# Substitutions in a minibinder against a LuxR family transcriptional regulator

Target, a LuxR family transcriptional regulator: MRIVIAEDSVLLRAGLIRLLADSGEDVIAAVGDAAQLVEAVERHAPDLAIVDVRMPPTFADEGVRAAIEVRRRWPGVGILVLSQYVEERYATDLLTGDNGKLGYLLKDRVADVGDFVEAVRRVGDGDTVLDPEVVAQLLARSRRRDPLDRLTAREREVLQLMAEGRTNSAIAHHLVVSDGAVEKHVRGIFAKLDLAPTDHDHRRVLAVLQWLGAP

Starting minibinder: SSEEEQIRRLARFVRRVKRRLRRYSGKDVRFLEGVLEELEKEAPKVSPEEFEEELEEAQAIVERFLARNQ

A model of the two together, with the target as the first chain:
């Protein structure tokens, strides 16, 4: 397949080109920054772009942002992101609107030649390929990240009734409990959703918005 | 001259790395072969400061490969 590489390290770039060429792939362009990646994709219409997360000028997330732009503008182009470290938020950003043709690997994976070439081919064929270490981080984040999962069954019932626009008194009547019991559940909900009391915050509204925005 | 010394150091580095890689199959070393070829091509053309930086980067890449394949 026809491949564009975006990698600022000249040595790493040369290693990737050699590996891919010996595996029968065609690296048609290699660039050193995110703006040049977008230009190369537009000019060459590749099957796949291999992209380093951190590139000039700031070495922050320019590669990921360029990859997201490429996926948006040219959804037929596969994207394989290479990262030095696990940065699970970038995998999440890239998976938004998932239509396959996406890979996210650690750079160390290139030392496993068969696995790396297989990942390149799978992404080019329309698959989503994630490094096992990235998968582990996404799973750990999923277990910790949804405060709604910390709510008891009763707290979830109370929050659902809040989302219907009921007052605490109306909720107490509906559940056949005291107003004080509902207030205790409401405080528990706020604590578990990390909604600190302030004079200017509408904690009830924020909790309802979180409930309504949940998948 | 400093250029001659750099060429000599580079050749010694490349020989040492290739010797260490003899335990690995040809497929497994393709990536590092590309790294070494680029280093040999470009390192003689750079300033002494840039030469040290490139040699340090190449060494780091080699050590990362060896740590992964132990």
């Amino acid at each position: 397949m026809r491949i564009v590489i975006a990698e600022d390290s000249v040595l790493l770039r040369a290693g990737l080109i050699r590996l891919l060429a010996d595996s029968g792939e065609d690296v048609i362009a290699a660039v050193g920054d995110a703006a040049q990646l977008v230009e190369a994709v537009e000019r060459h219409a590749p099957d796949l772009a291999i992209v380093d997360v951190r590139m000039p000028p700031t070495f922050a997330d320019e590669g990921v942002r360029a990859a997201i732009e490429v996926r948006r503008r040219w959804p037929g182009v596969g994207i394989l992101v290479l990262s030095q470290y696990v940065e699970e938020r970038y995998a999440t950003d890239l998976l938004t609107g998932d239509n396959g043709k996406l890979g996210y690997l650690l750079k160390d994976r290139v030392a496993d030649v068969g696995d790396f070439v297989e990942a390149v081919r799978r992404v080019g064929d329309g698959d989503t390929v994630l490094d096992p270490e990235v998968v582990a981080q996404l799973l750990a984040r999923s277990r910790r990240r949804d405060p709604l999962d910390r709510l008891t069954a009763r707290e979830r019932e109370v929050l659902q009734l809040m989302a219907e626009g009921r007052t605490n008194s109306a909720i107490a009547h509906h559940l056949v409990v005291s107003d004080g019991a509902v207030e205790k559940h409401v405080r528990g909900i706020f604590a578990k959703l990390d909604l600190a009391p302030t004079d200017h915050d509408h904690r009830r509204v924020l909790a309802v918005l979180q409930w309504l925005g949940a998948p | 001259s400093s250029e001659e010394e750099q060429i000599r150091r580079l050749a010694r580095f490349v020989r040492r790395v290739k010797r260490r890689l003899r335990r690995y199959s040809g497929k497994d070393v393709r990536f590092l072969e590309g790294v070494l070829e680029e280093l040999e091509k470009e390192a003689p053309k750079v300033s002494p400061e840039e030469f040290e930086e490139e040699l340090e980067e190449a060494q780091a890449i080699v050590e990362r490969f060896l740590a992964r394949n132990q």

All structures and binding changes here were predicted by computer, not measured at the bench.

## E33D and E38D

Following E33D and E38D, the complex showed far weaker predicted binding than the starting design. Binder E33 had formed a salt bridge with target R18, while E38 lay against target V10, L11 and A14. Aspartate keeps the charge but is one methylene shorter, so lost reach may have mattered, though the mutant could not be placed reliably.

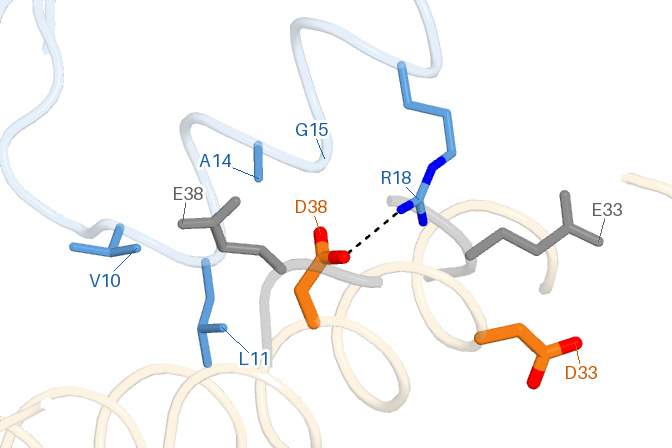
E38D and E33D, with old side chains gray, new ones orange, and target V10, L11, A14, G15 and R18 blue. Only one of the repeated predictions is pictured each time, with dashes for its possible hydrogen bonds; the discussion ignores those that don't recur across predictions.

## R30A and R68A

Introducing R30A and R68A gave an improvement in predicted binding, and this mutant became the running best. Binder R30 gave up its salt bridge to target D22, leaving alanine against target R18 and D22. Binder R68 lost a salt bridge to target D112 and a hydrogen bond to the D108 backbone, but also a close approach to the like-charged R109. With favorable contacts lost too, the gain had no clear explanation.

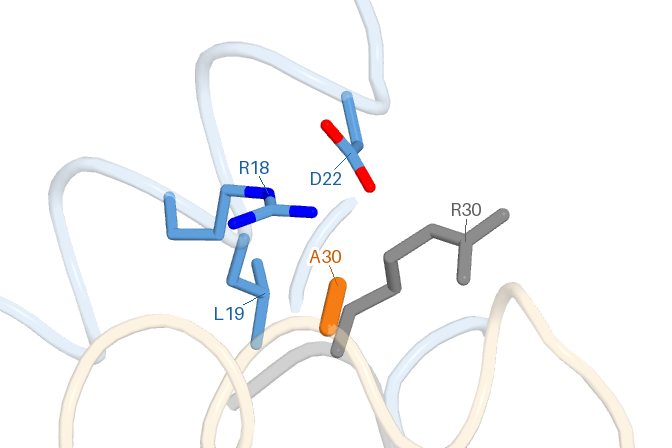
R30A beside target R18, L19 and D22.

## E37S and E38D

E37S and E38D, when placed in the running best, shifted predicted binding sharply for the worse, leaving no dependable binding mode. Serine could not replace binder E37's salt bridge to target R18. E38D had now appeared in both failures, which cast suspicion on shortening that side chain without isolating it.

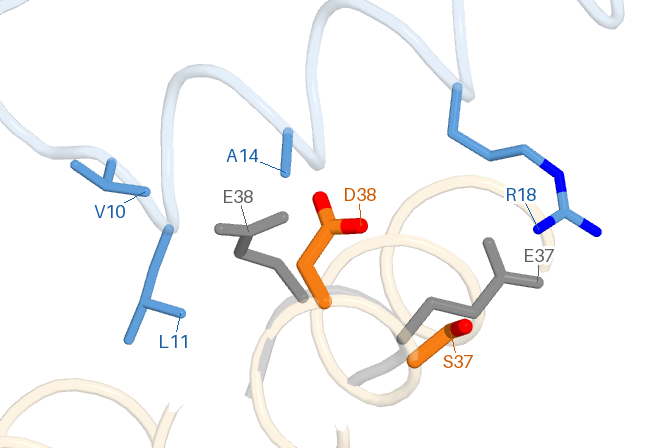
E38D and E37S, overlaid on the earlier pose, with target V10, L11, A14 and R18.

## G34Y and E57T

After G34Y and E57T, modelled binding was severely impaired and the binder's placement uncertain. Binder G34 had grazed target A14, G15 and R18, where the close approach of two helices probably left no room for a ring. Threonine may also have been too short to keep binder E57's hydrogen bond to target S9.

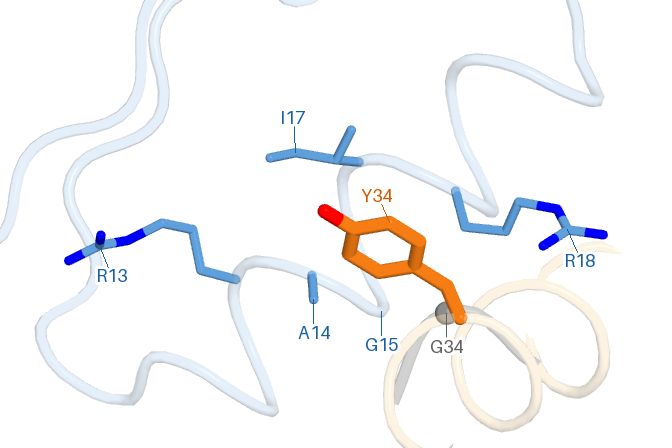
G34Y, overlaid on the earlier pose, with target R13, A14, G15, I17 and R18.

## V35M and E37Y

Making V35M and E37Y brought a steep decline in predicted binding. Methionine still rested on target L11, as valine had, while Y37 lost the salt bridge to target R18 and found no lasting partner. Either extra bulk against L11 or a poorly accommodated tyrosine could have been responsible.

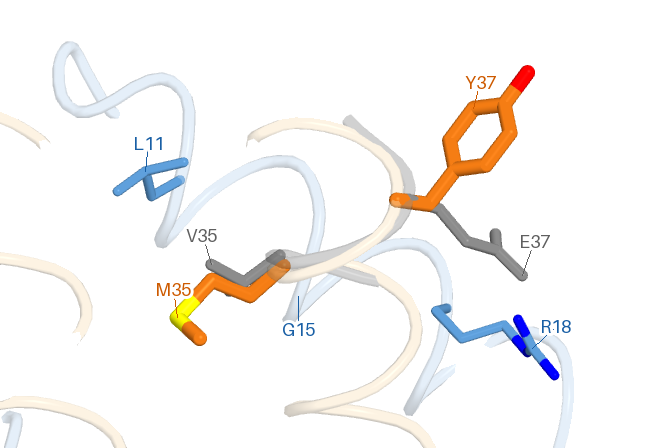
V35M and E37Y near target L11, G15 and R18.

## E42I and R64K

E42I and R64K shifted predicted binding favorably, and both were carried forward. Binder E42 had made no consistent contact, whereas isoleucine brushed target L11. K64 kept the arginine's salt bridge to target D108 and also packed against it. A more hydrophobic rim around L11 or a snugger charge pair might explain the gain.

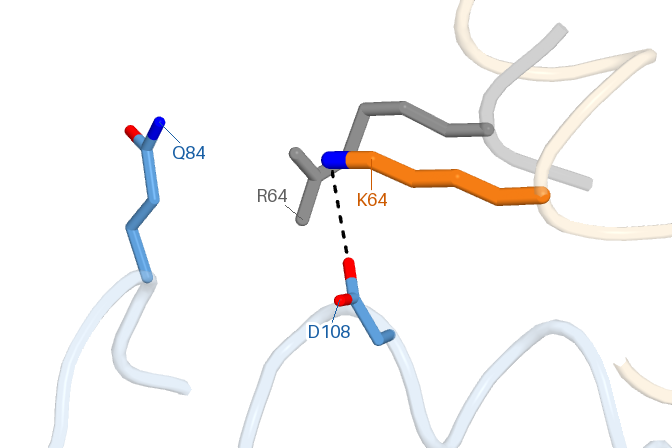
R64K with target Q84 and D108.

## F31L and E33P

Following F31L and E33P, predicted binding fell drastically, with no trustworthy arrangement of the complex. Binder F31 had covered target L12, G15, L16, L19 and V110, a hydrophobic patch that leucine might fill less well. Proline removed the charge that paired with target R18 and may have distorted the binder's second helix.

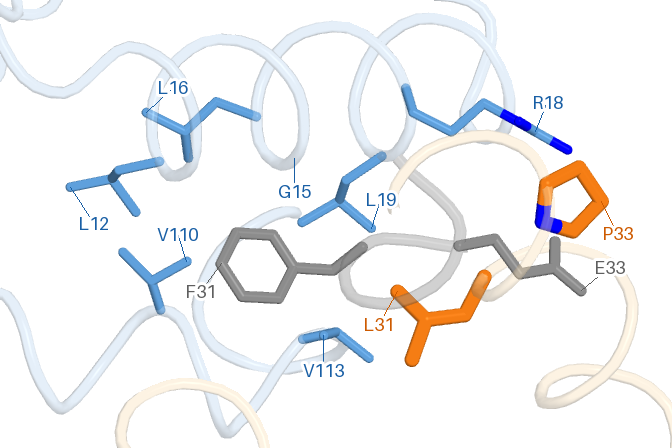
F31L and E33P, overlaid on the earlier pose, with target L12, G15, L16, R18, L19, V110 and V113.

## A30G and E37D

Introducing A30G and E37D produced no real shift in predicted binding, so neither was kept. Binder A30 had leaned on target D22, and glycine only skimmed it and R18. D37 preserved the salt bridge to target R18, suggesting that a shorter acid could still reach the flexible arginine from here.

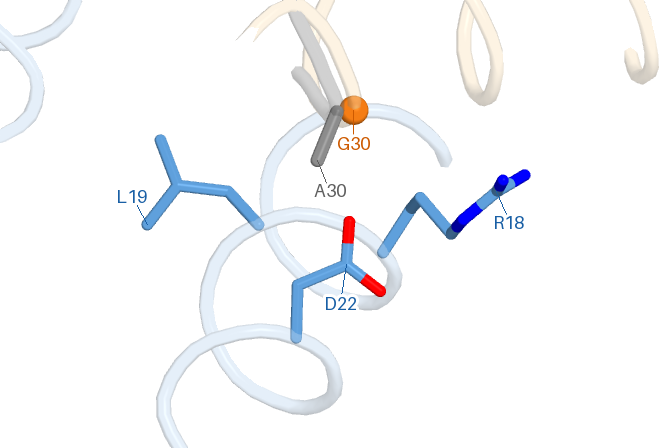
A30G next to target R18, L19 and D22.

## E38F and A68M

Placed in the running best, E38F and A68M greatly weakened computed binding. F38 met target V10, L11 and A14, just as glutamate had, while M68 traded alanine's packing against target A111 for a glancing contact with D108. An aromatic ring looks suitable for such a nonpolar patch, and the contacts did not explain so large a loss.

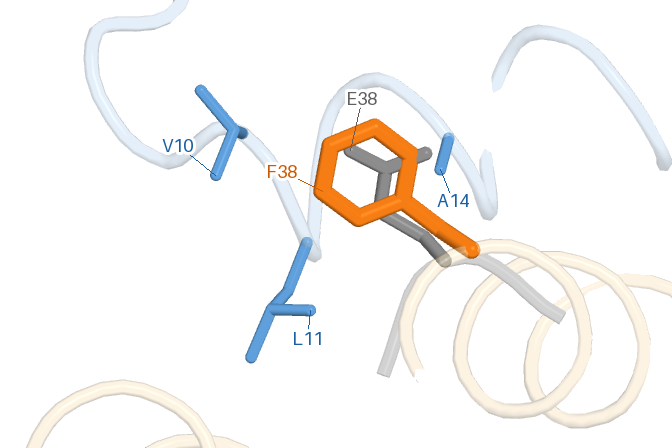
E38F against target V10, L11 and A14.

## I42E and E57Y

With I42E and E57Y, the complex showed much poorer predicted binding. Restoring glutamate at binder position 42 removed the light touch on target L11. Y57 lay against target S9 and L11 but lacked glutamate's hydrogen bond to S9. That bond may help position the binder's third helix, although the paired reversion clouded the reading.

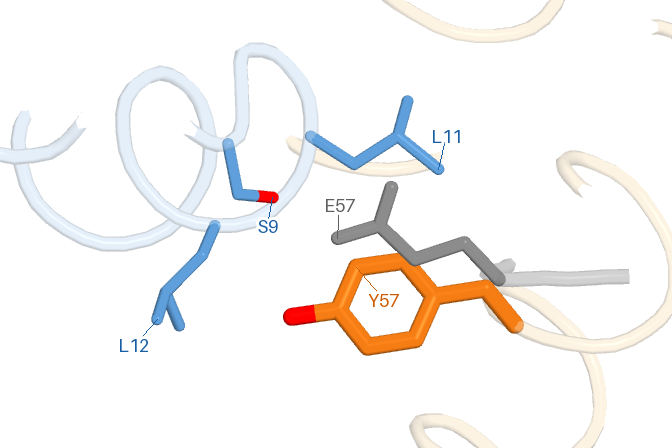
E57Y with target S9, L11 and L12.

## F31T and G34L

Substituting F31T and G34L gave a large drop in expected binding and no convincing docked structure. Small, polar threonine was unlikely to cover the target's hydrophobic patch as F31 had. Leucine, like tyrosine before it, probably crowded the narrow gap between binder position 34 and target A14 and G15.

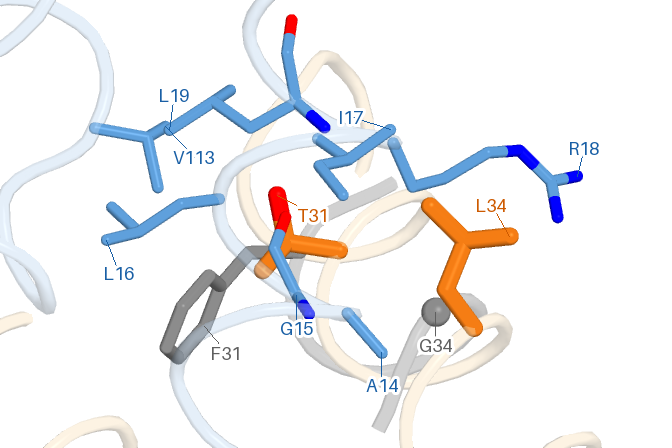
F31T and G34L, overlaid on the earlier pose, with target A14, G15, L16, I17, R18, L19 and V113.

## E37S and E38W

E37S and E38W moved predicted binding strongly in the unfavorable direction. S37 lost the pairing with target R18, while W38 retained contact with target V10, L11 and A14. As with phenylalanine, touching the same residues perhaps did not mean fitting them equally well, though serine's share of the loss was unresolved.

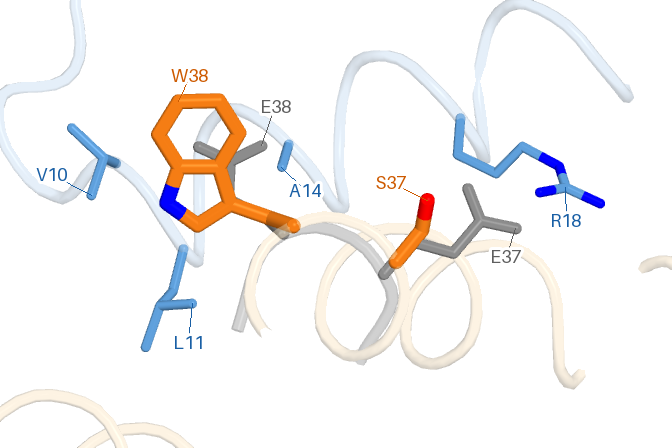
E38W and E37S beside target V10, L11, A14 and R18.

## D28V and L55M

Following D28V and L55M, predicted binding improved greatly, making this the running best. Neither site explained it directly: binder position 28 only grazed target V113 before and after, and position 55 made no persistent target contact. However, binder K27 now packed against target L19, V113 and V117, while F31 lost target V110. Removing a charge beside this hydrophobic surface, or repacking the binder internally, may have let the second helix settle differently.

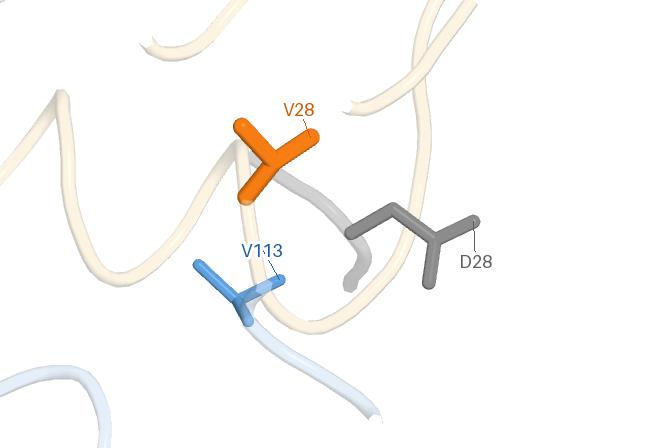
D28V near target V113.

## A30R and A68R

Introducing A30R and A68R yielded essentially no change in predicted binding, and the alanines stayed. R30 touched target D22 without its original salt bridge. R68 kept contact with target A111 and added salt bridges to D108 and D112. The alanines' earlier advantage therefore seemed to depend on the surrounding sequence, and extra charge pairs brought no evident benefit.

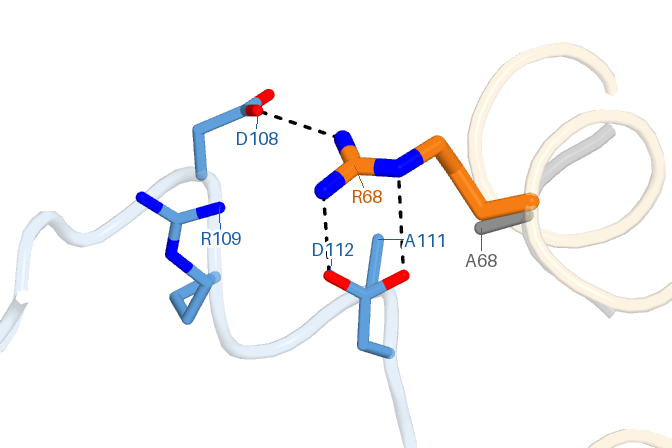
A68R with target D108, R109, A111 and D112.

## K27N and E37Q

K27N and E37Q left modelled binding about where it was and were not adopted. N27 still reached target L19 and V113, though not V117. Q37 lost the salt bridge to target R18, suggesting that this bridge was dispensable here and that its loss alone was a weak explanation for the E37S and E37Y mutants.

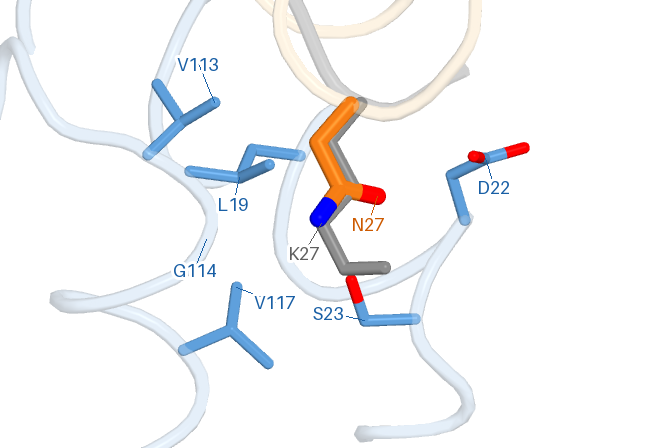
K27N among target L19, D22, S23, V113, G114 and V117.

## G34Y and K64Y

After G34Y and K64Y, predicted binding was far worse and no reliable complex emerged. Tyrosine could not reproduce binder K64's salt bridge to target D108. Every mutant that enlarged binder G34 had now failed in this way, each with a different companion, which pointed to a clash with the target helix.

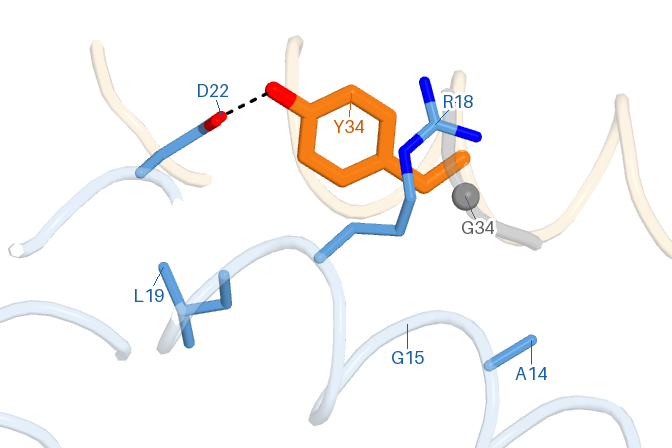
G34Y with target A14, G15, R18, L19 and D22.

## V35A and E54L

Making V35A and E54L gave no appreciable shift in predicted binding, so the running best stood. Alanine only brushed target L11, where valine had packed, but L54 turned a faint contact with L11 into a firm one. Binder I61 also gained target L11, and I42 gained target V10, possibly compensating for the smaller side chain.

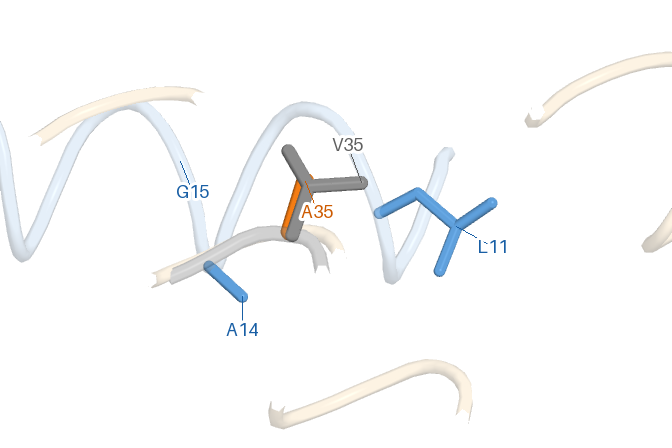
V35A near target L11, A14 and G15.

## A58T and F65M

A58T and F65M, added to the running best, lowered predicted binding. Binder position 58 stayed in marginal contact with target L11. F65 had spanned target V110, A111 and V113, whereas methionine reached only A111. Elsewhere, binder L39 lost target L11 and E38 gained target V10. Reduced hydrophobic coverage was a plausible cause.

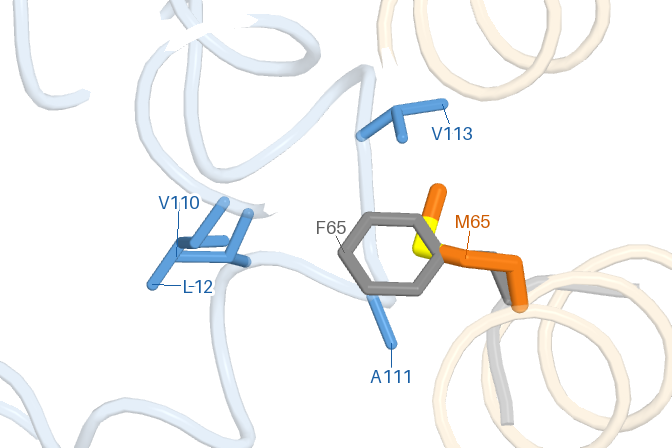
F65M with target L12, V110, A111 and V113.

## The overall best design

The best design carried D28V, R30A, E42I, L55M, R64K and R68A. It was predicted to bind far better than the start, with a confidently modelled interface.

Final sequence: SSEEEQIRRLARFVRRVKRRLRRYSGKVVAFLEGVLEELEKIAPKVSPEEFEEEMEEAQAIVEKFLAANQ

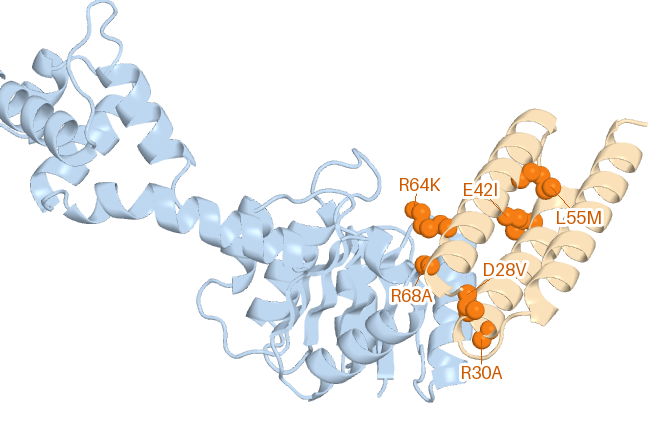
The final complex, with the target pale blue, the binder pale orange and side chains that differ from the start as orange spheres.

## What the predictions favored

Substitutions came in pairs, so preferences at single positions remain inferences. The predictions favored a hydrophobic center, with phenylalanine at binder position 31 over target L12, G15, L16 and L19, and another at 65 over target V110, A111 and V113. Aliphatic binder residues at 35 and 39 covered target L11, and glycine at 34 apparently let the helices sit close. Binder K27 extended the interface to target V117 once V28 and M55 were present.

Around that center, the favored designs kept glutamate at binder positions 33, 38 and 57, facing target R18, L11 and S9 respectively, and a positive residue at 64 for target D108. Binder positions 30 and 68 accepted alanine or arginine, and 37 tolerated aspartate or glutamine. The predictions argued against bulk at 34, proline at 33, removing the rings at 31 or 65, and shorter or aromatic replacements at 38 and 57.